Sequence changes in a minibinder against a DNA ligase D phosphoesterase domain

A loop arginine, able both to pair with acids and to pack with its long stem, is the most distinctive residue of the site studied here. The target is the DNA ligase D 3'-phosphoesterase domain-containing protein of Halotalea alkalilenta, and the binder is a 69-residue helical miniprotein. All structures are computed models of the two proteins together, and every binding outcome is a prediction from them, not a measurement.

Target sequence: MSRCDEHDSSGETPEGAACYVVHHHAASHDHFDLRLELDGVLKSWALPKGPSLSPGEKRLAIEVADHALDYAGFEGVIPTGRYGAGTVMLWDRGRWWATHPPTPDQLDIALRGEKLHGAWTLKRMSGKRNADGKQWLMIRRHGDDQAVLAPEDRSVLSGRSMDEIAEQGGKRAQPDLFTDDDRA

Starting binder sequence: GEEDDEDEEEIFRAIEEMKKNLYPKYRREGGKLLSEEEYSRVVSFVEEHIEEEDRDDVLLYFDNLVYAQ

In silico complex, binder last:
């Protein structure tokens, strides 16, 4: 079921740790997507400036549609004419777990990925201007795991850059790695 | 904190300006993509009216608002 388990090189994780991925997506607006396995789906947030990295740093996270679990292993090119068209890189993968009991508006998490390692908070922004509830902050917490700043922009699956994925996927038939329910 | 509230207010303000001035104009039934010319106009509006540090946030939010229906 979990496609993340194939490459959990982080070592020790607690019982109940679940699938975590970050996609880098070259679409109409280049961004990253954080995906956390929870309740049988990939809970997903679009990150316009990428994941927060420096302790205390806060970045906008836009809640988007849940994705099917098998999307976690996807890397390739989404054809022109579909929502999300463009190049998708599997930028990071590993495990996540909650470090405090979740609420509907806050997830305190640990990430144990190949690139990202440490503690974050995902917090839904309060107030009437967030009426649809889709605006969250991804906050890098302080802690002993401060090591990964400026991670390399290459796939953890294939080692390829975004340009390499775009070129190699654009000229050859690729297996369809999506189901219809992976669309936003 | 108080600094967090000011950052949130600025982002909210930028997104509300986009929702008021761009979204009604470019809303598409069924998530139909904007033409290159239409999207250029969206980018131009954002560059003219939105502070530089908020532009990426506003553009990605716009994309999700228009297409993730």
């Amino acid at each position: 079921m979990s496609r993340c388990d194939e490459h959990d090189s982080s070592g020790e994780t607690p019982e109940g740790a679940a699938c975590y991925v970050v996609h880098h997506h070259a679409a109409s607006h280049d961004h990253f997507d954080l995906r956390l396995e929870l309740d049988g789906v990939l809970k997903s947030w679009a990150l316009p400036k990428g994941p927060s990295l420096s302790p205390g740093e806060k970045r906008l996270a836009i809640e988007v549609a849940d994705h099917a679990l098998d999307y976690a292993g996807f890397e390739g090119v989404i054809p022109t004419g579909r929502y999300g068209a463009g190049t998708v890189m599997l930028w990071d993968r590993g495990r996540w777990w909650a470090t405090h009991p979740p609420t509907p508006d806050q997830l305190d998490i640990a990430l144990r990925g190949e690139k990202l390692h440490g503690a974050w908070t995902l917090k839904r922004m309060s107030g009437k201007r967030n009426a649809d509830g889709k605006q969250w902050l991804m906050i890098r917490r302080h802690g002993d795991d401060q090591a990964v700043l400026a991670p390399e922009d290459r796939s953890v699956l294939s080692g390829r850059s975004m340009d390499e994925i775009a070129e190699q996927g654009g000229k050859r038939a690729q297996p369809d790695l999506f189901t219809d329910d992976d669309r936003a | 904190g108080e600094e967090d509230d000011e950052d949130e207010e600025e982002i909210f303000r930028a997104i509300e300006e986009m929702k008021k001035n761009l979204y009604p104009k470019y809303r598409r039934e069924g998530g139909k993509l904007l033409s290159e010319e239409e999207y250029s106009r969206v980018v131009s509006f954002v560059e003219e009216h939105i502070e530089e540090e908020d532009r990426d946030d506003v553009l990605l939010y716009f994309d999700n608002l228009v297409y993730a229906q």

In the starting model, the binder's first helix lies against target M125, Q135, L137 and the loop arginine, R129. Its third helix crosses a patch formed by target H31, A46, P48, L60 and I62, with hydrogen bonds to target S28, H29, K49, Y83 and D132. Each design makes one change to the parent sequence, meaning the best sequence found up to that point.

Y to R at position 39, in the second helix, is predicted to diminish binding. Binder Y39 only grazes target S28 and H29, yet the arginine variant has no reliable placement on the target. So light a contact hardly explains the loss, and the ring may instead help support the binder's own fold.

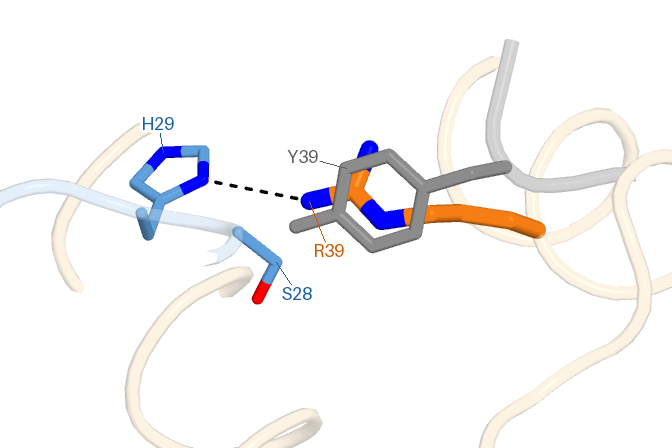
Y to R at position 39 near target S28 and H29, with the old side chain in gray, the new one in orange and target residues in blue. Only one of the repeated predictions is pictured each time, with dashes for its possible hydrogen bonds; the text counts only contacts that most of the models share.

With D to T at position 56, in the third helix, the modelled interaction gets weaker. Binder D56 rests against target H29 and hydrogen-bonds to it through both side chain and backbone. The variant cannot be positioned with confidence. Threonine lacks the carboxylate and is less suited to a helix, either of which could disturb the hold on the histidine.

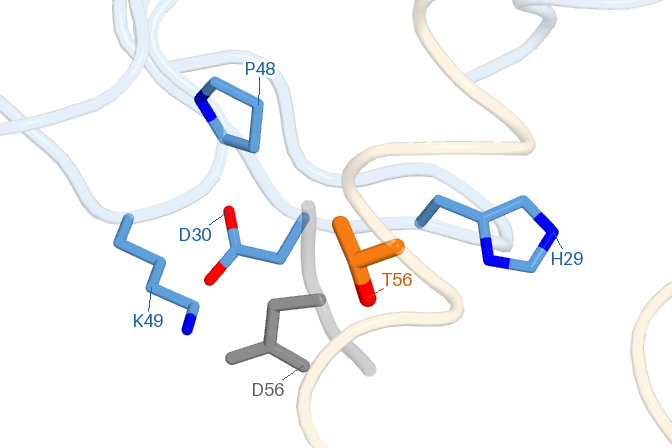
D to T at position 56, shown with target H29, D30, P48 and K49.

E to D at position 16, in the first helix, comes out behind in the prediction. Binder E16 makes only marginal contact with target R129, and the shorter acid gives no dependable model of the complex. The contacts offer no clear reason, and the starting sequence remains the parent.

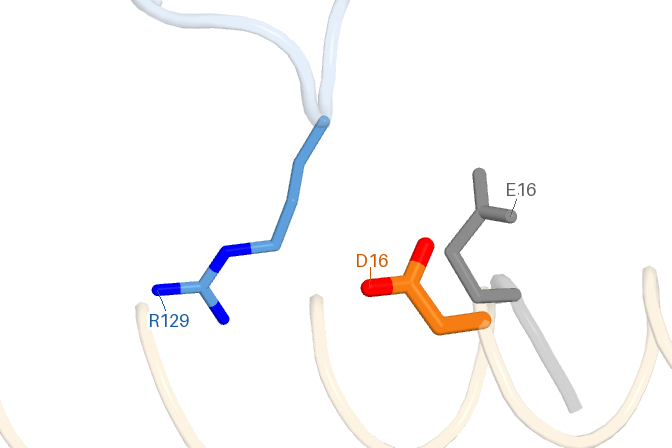
E to D at position 16 beside target R129.

F to K at position 12, also in the first helix, is predicted to boost binding greatly. Binder F12 lies against target M125, R129, N130 and Q135. Lysine keeps the contact with M125 and R129, gives up N130 and Q135, and adds a hydrogen bond to the backbone of target S126. Elsewhere, binder I11 meets target L60 and binder L60 meets target H29, while binder D56 loses its backbone bond to H29. The loop appears to suit a flexible chain with a polar tip better than a rigid ring, although the wider adjustment may also contribute. This design becomes the parent sequence.

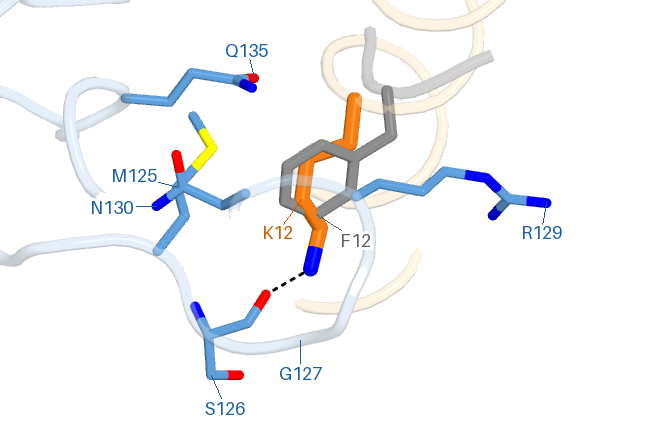
F to K at position 12, shown with target M125, S126, G127, R129, N130 and Q135.

The design with R to K at position 13 is predicted to bind much more weakly. Binder R13, in the first helix, sits close to the like charge of target R129, and the lysine variant finds no well-defined position on the target. Both side chains are positive, so net charge does not account for the result. Arginine's longer reach or its hydrogen bonding within the binder may matter.

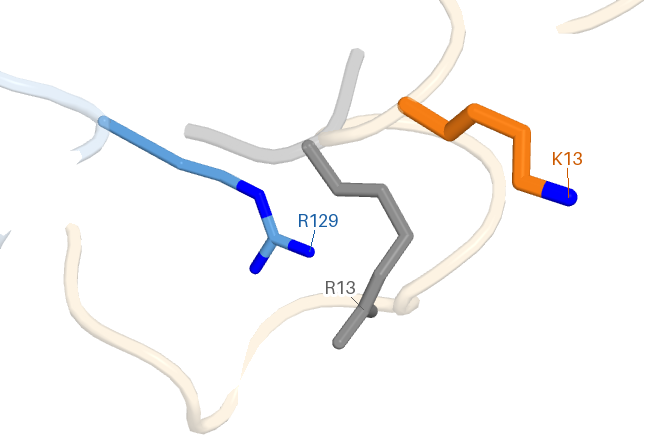
R to K at position 13 near target R129, with the variant laid onto the earlier design's pose.

Changing D to W at position 57 is predicted to be very harmful. Binder D57, in the third helix, fits against target P48 and L60, and with tryptophan the arrangement of the complex becomes uncertain. Although these neighbors are nonpolar, the space probably cannot take a large indole. The change also removes a negative charge near target K49.

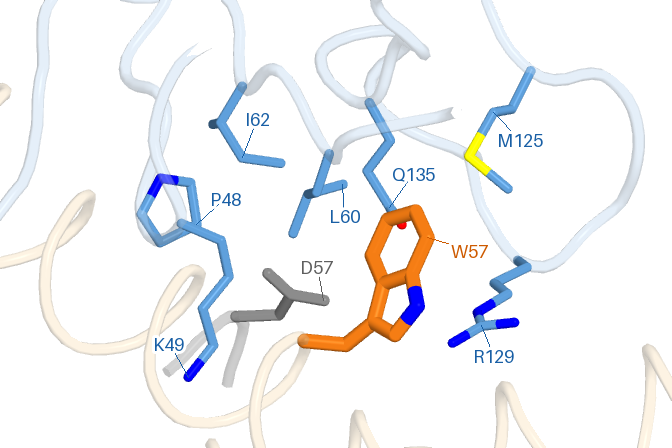
D to W at position 57, shown with target P48, K49, L60, I62, M125, R129 and Q135.

E to D at position 16, now made in the parent carrying K12, comes out ahead in the prediction. In this parent, binder E16 leans on target R129 without forming a salt bridge. Aspartate preserves that contact and adds the bridge, presumably because its shorter chain places the carboxylate well. The same change is unfavorable alongside F12, which suggests that its value depends on how position 12, one helical turn away, seats the helix against the loop. D16 joins K12 in the parent sequence.

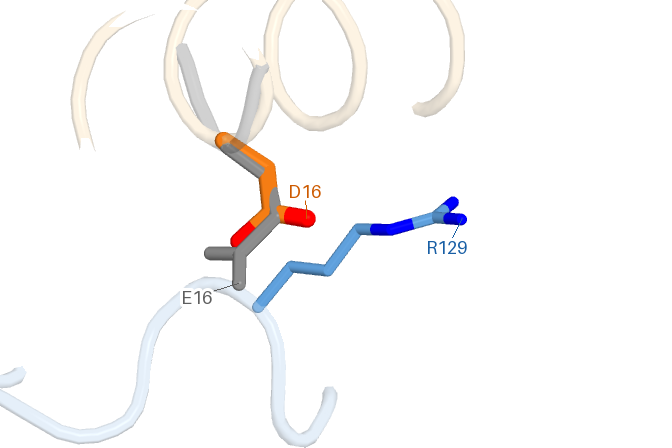
E to D at position 16 in the K12 binder, beside target R129.

D to E at position 4 leaves predicted binding about the same. Binder D4, in the N-terminal loop, pairs with target K58 in the starting model, but in the current parent neither acid has a lasting target contact. Binder D56 also loses contact with target P48, at no evident cost. The parent keeps D4.

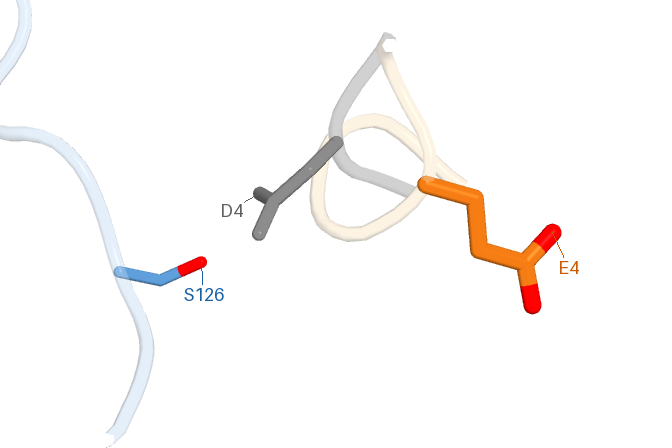
D to E at position 4, shown with target S126.

When Y to R at position 39 is repeated in the current parent, the modelled interaction gets much weaker. Binder Y39 now rests on target S28, whereas arginine holds no steady contact with the target. The contact between binder D56 and target P48 disappears too, but that loss is tolerated in the preceding design. Because arginine is unfavorable whether the tyrosine touches the target lightly or more fully, a role for the ring in the binder's shape remains plausible.

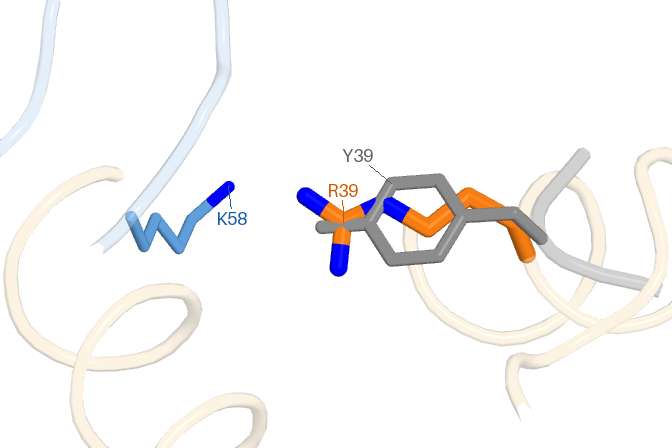
Y to R at position 39, shown with target K58 and with the old binder laid onto the new pose.

N to E at position 64, in the third helix, is predicted to be harmless but brings no clear gain. Binder N64 hydrogen-bonds to target Y83. Glutamate retains that bond and adds packing against target V64 and Y83. Either polar group seems an adequate partner for the tyrosine, and N64 stays.

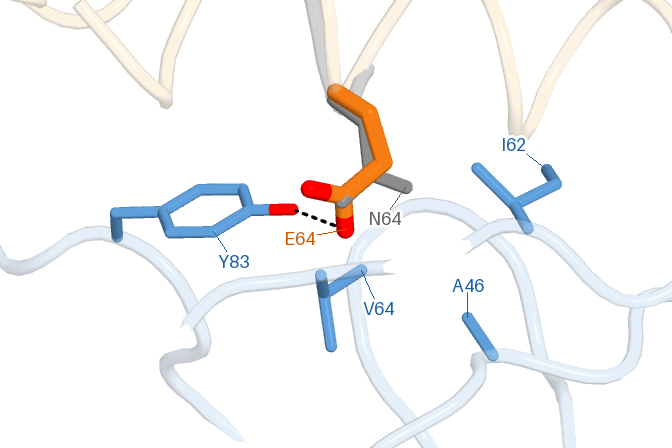
N to E at position 64, shown with target A46, I62, V64 and Y83.

Y to L at position 61 is predicted to diminish binding. Binder Y61, in the third helix, lies on target I62 and Q135 and hydrogen-bonds to target D132. Leucine preserves the packing but has no hydroxyl to offer D132. The first helix also changes its contacts: binder K19 gains a bond to the backbone of target R129, while binder E8 loses target M125 and S126, and binder E9 loses its salt bridge to R129. The tyrosine may therefore help position both helices.

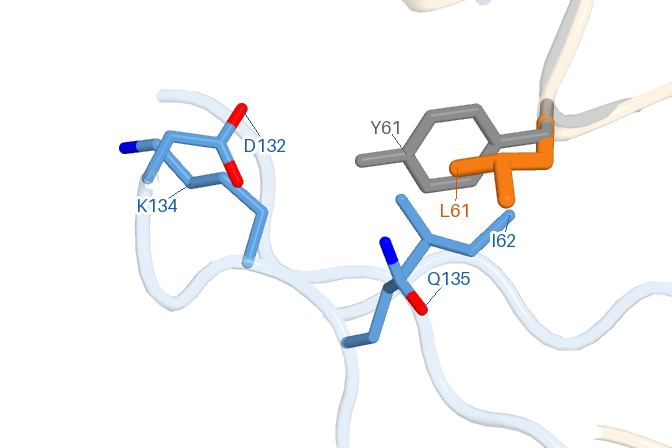
Y to L at position 61, shown with target I62, D132, K134 and Q135.

K to I at position 19 falls far behind in the prediction. Binder K19, in the first helix, just brushes target R129, and the isoleucine variant has no trustworthy binding pose. The direct contact does little to explain this. A branched, nonpolar residue may suit the helix or its polar surroundings poorly.

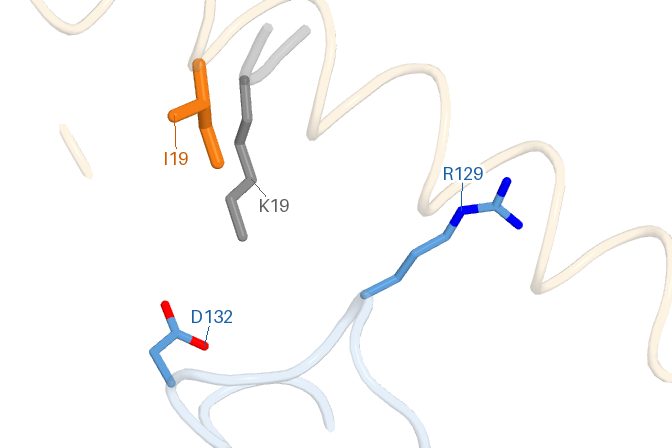
K to I at position 19 near target R129 and D132, with the variant laid onto the earlier design's pose.

For D to E at position 63, the modelled interaction is essentially unchanged. Binder D63, in the third helix, hydrogen-bonds to target S28. Glutamate does the same and also reaches the backbone of target H29. The greater flexibility of the longer chain may offset the added bond, and the parent keeps D63.

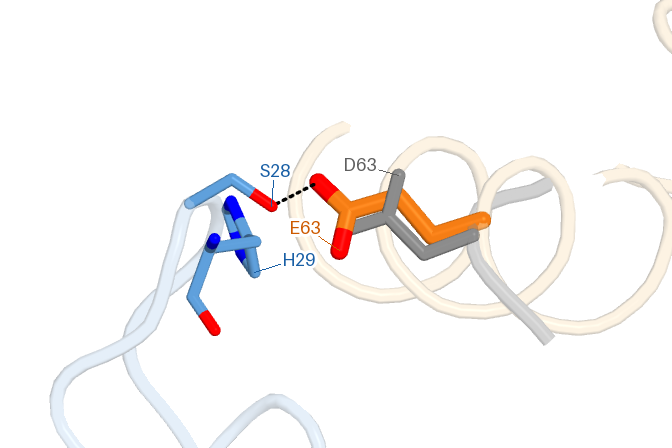
D to E at position 63 beside target S28 and H29.

E to Y at position 53 is predicted to be strongly harmful. Binder E53, in the third helix, bonds to target K49 through its backbone, and the tyrosine variant cannot be placed reliably. Tyrosine could in principle make the same backbone bond, so the likelier causes are the bulk of the ring or the loss of negative charge near the lysine.

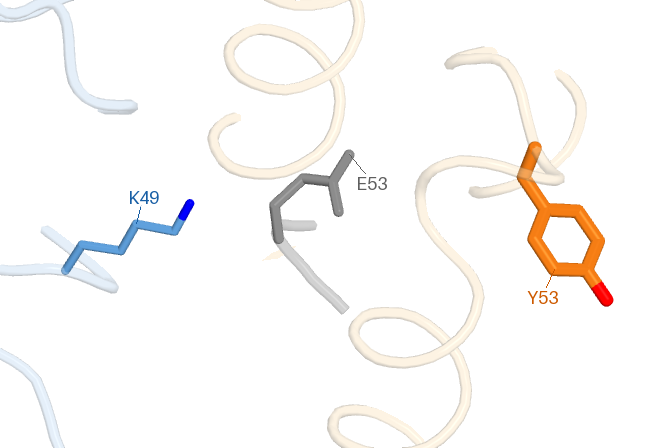
E to Y at position 53 near target K49, with the variant laid onto the earlier design's pose.

L to V at position 33 makes little difference to predicted binding. Binder L33, in a loop, touches target G81, while the shorter valine makes no persistent target contact. This peripheral contact appears dispensable, and the change is not carried forward.

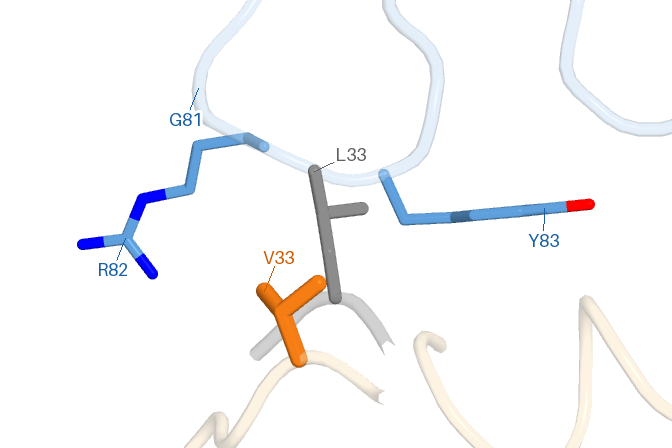
L to V at position 33, shown with target G81, R82 and Y83.

The best design overall combines F to K at position 12 with E to D at position 16. It is predicted to bind much more tightly than the starting sequence, and its interface is modelled with confidence.

Final binder sequence: GEEDDEDEEEIKRAIDEMKKNLYPKYRREGGKLLSEEEYSRVVSFVEEHIEEEDRDDVLLYFDNLVYAQ

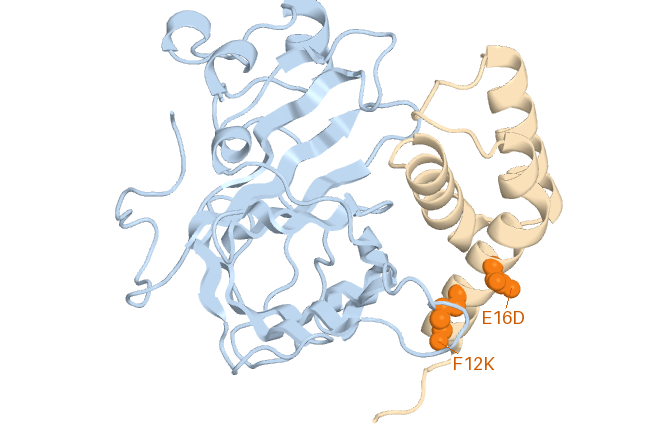
The whole final complex, with the target in pale blue, the binder in pale orange and the side chains that differ from the start as orange spheres.

The predictions favor a first helix that meets the target's R129 loop with well-placed polar groups. Lysine at binder position 12 packs against target M125 and R129 while bonding to the S126 backbone. Aspartate at position 16 pairs with R129, but is favored only once K12 is present. Binder E8, E9, I11 and I15 complete this face, although their side chains are not varied here.

On the third helix, the predictions favor small acids at binder positions 56 and 57, glutamate at 53 near target K49, and tyrosine at 61 to reach target D132. Binder L60, also unvaried, covers the patch around target A46, P48 and I62. Positions 63 and 64 tolerate glutamate with their hydrogen bonds to target S28 and Y83 intact, and loop positions 4 and 33 accept conservative changes. The models disfavor large aromatics at 53 and 57, threonine at 56 and leucine at 61. They also favor retaining binder R13, K19 and Y39, whose tested replacements are costly despite their limited contact with the target.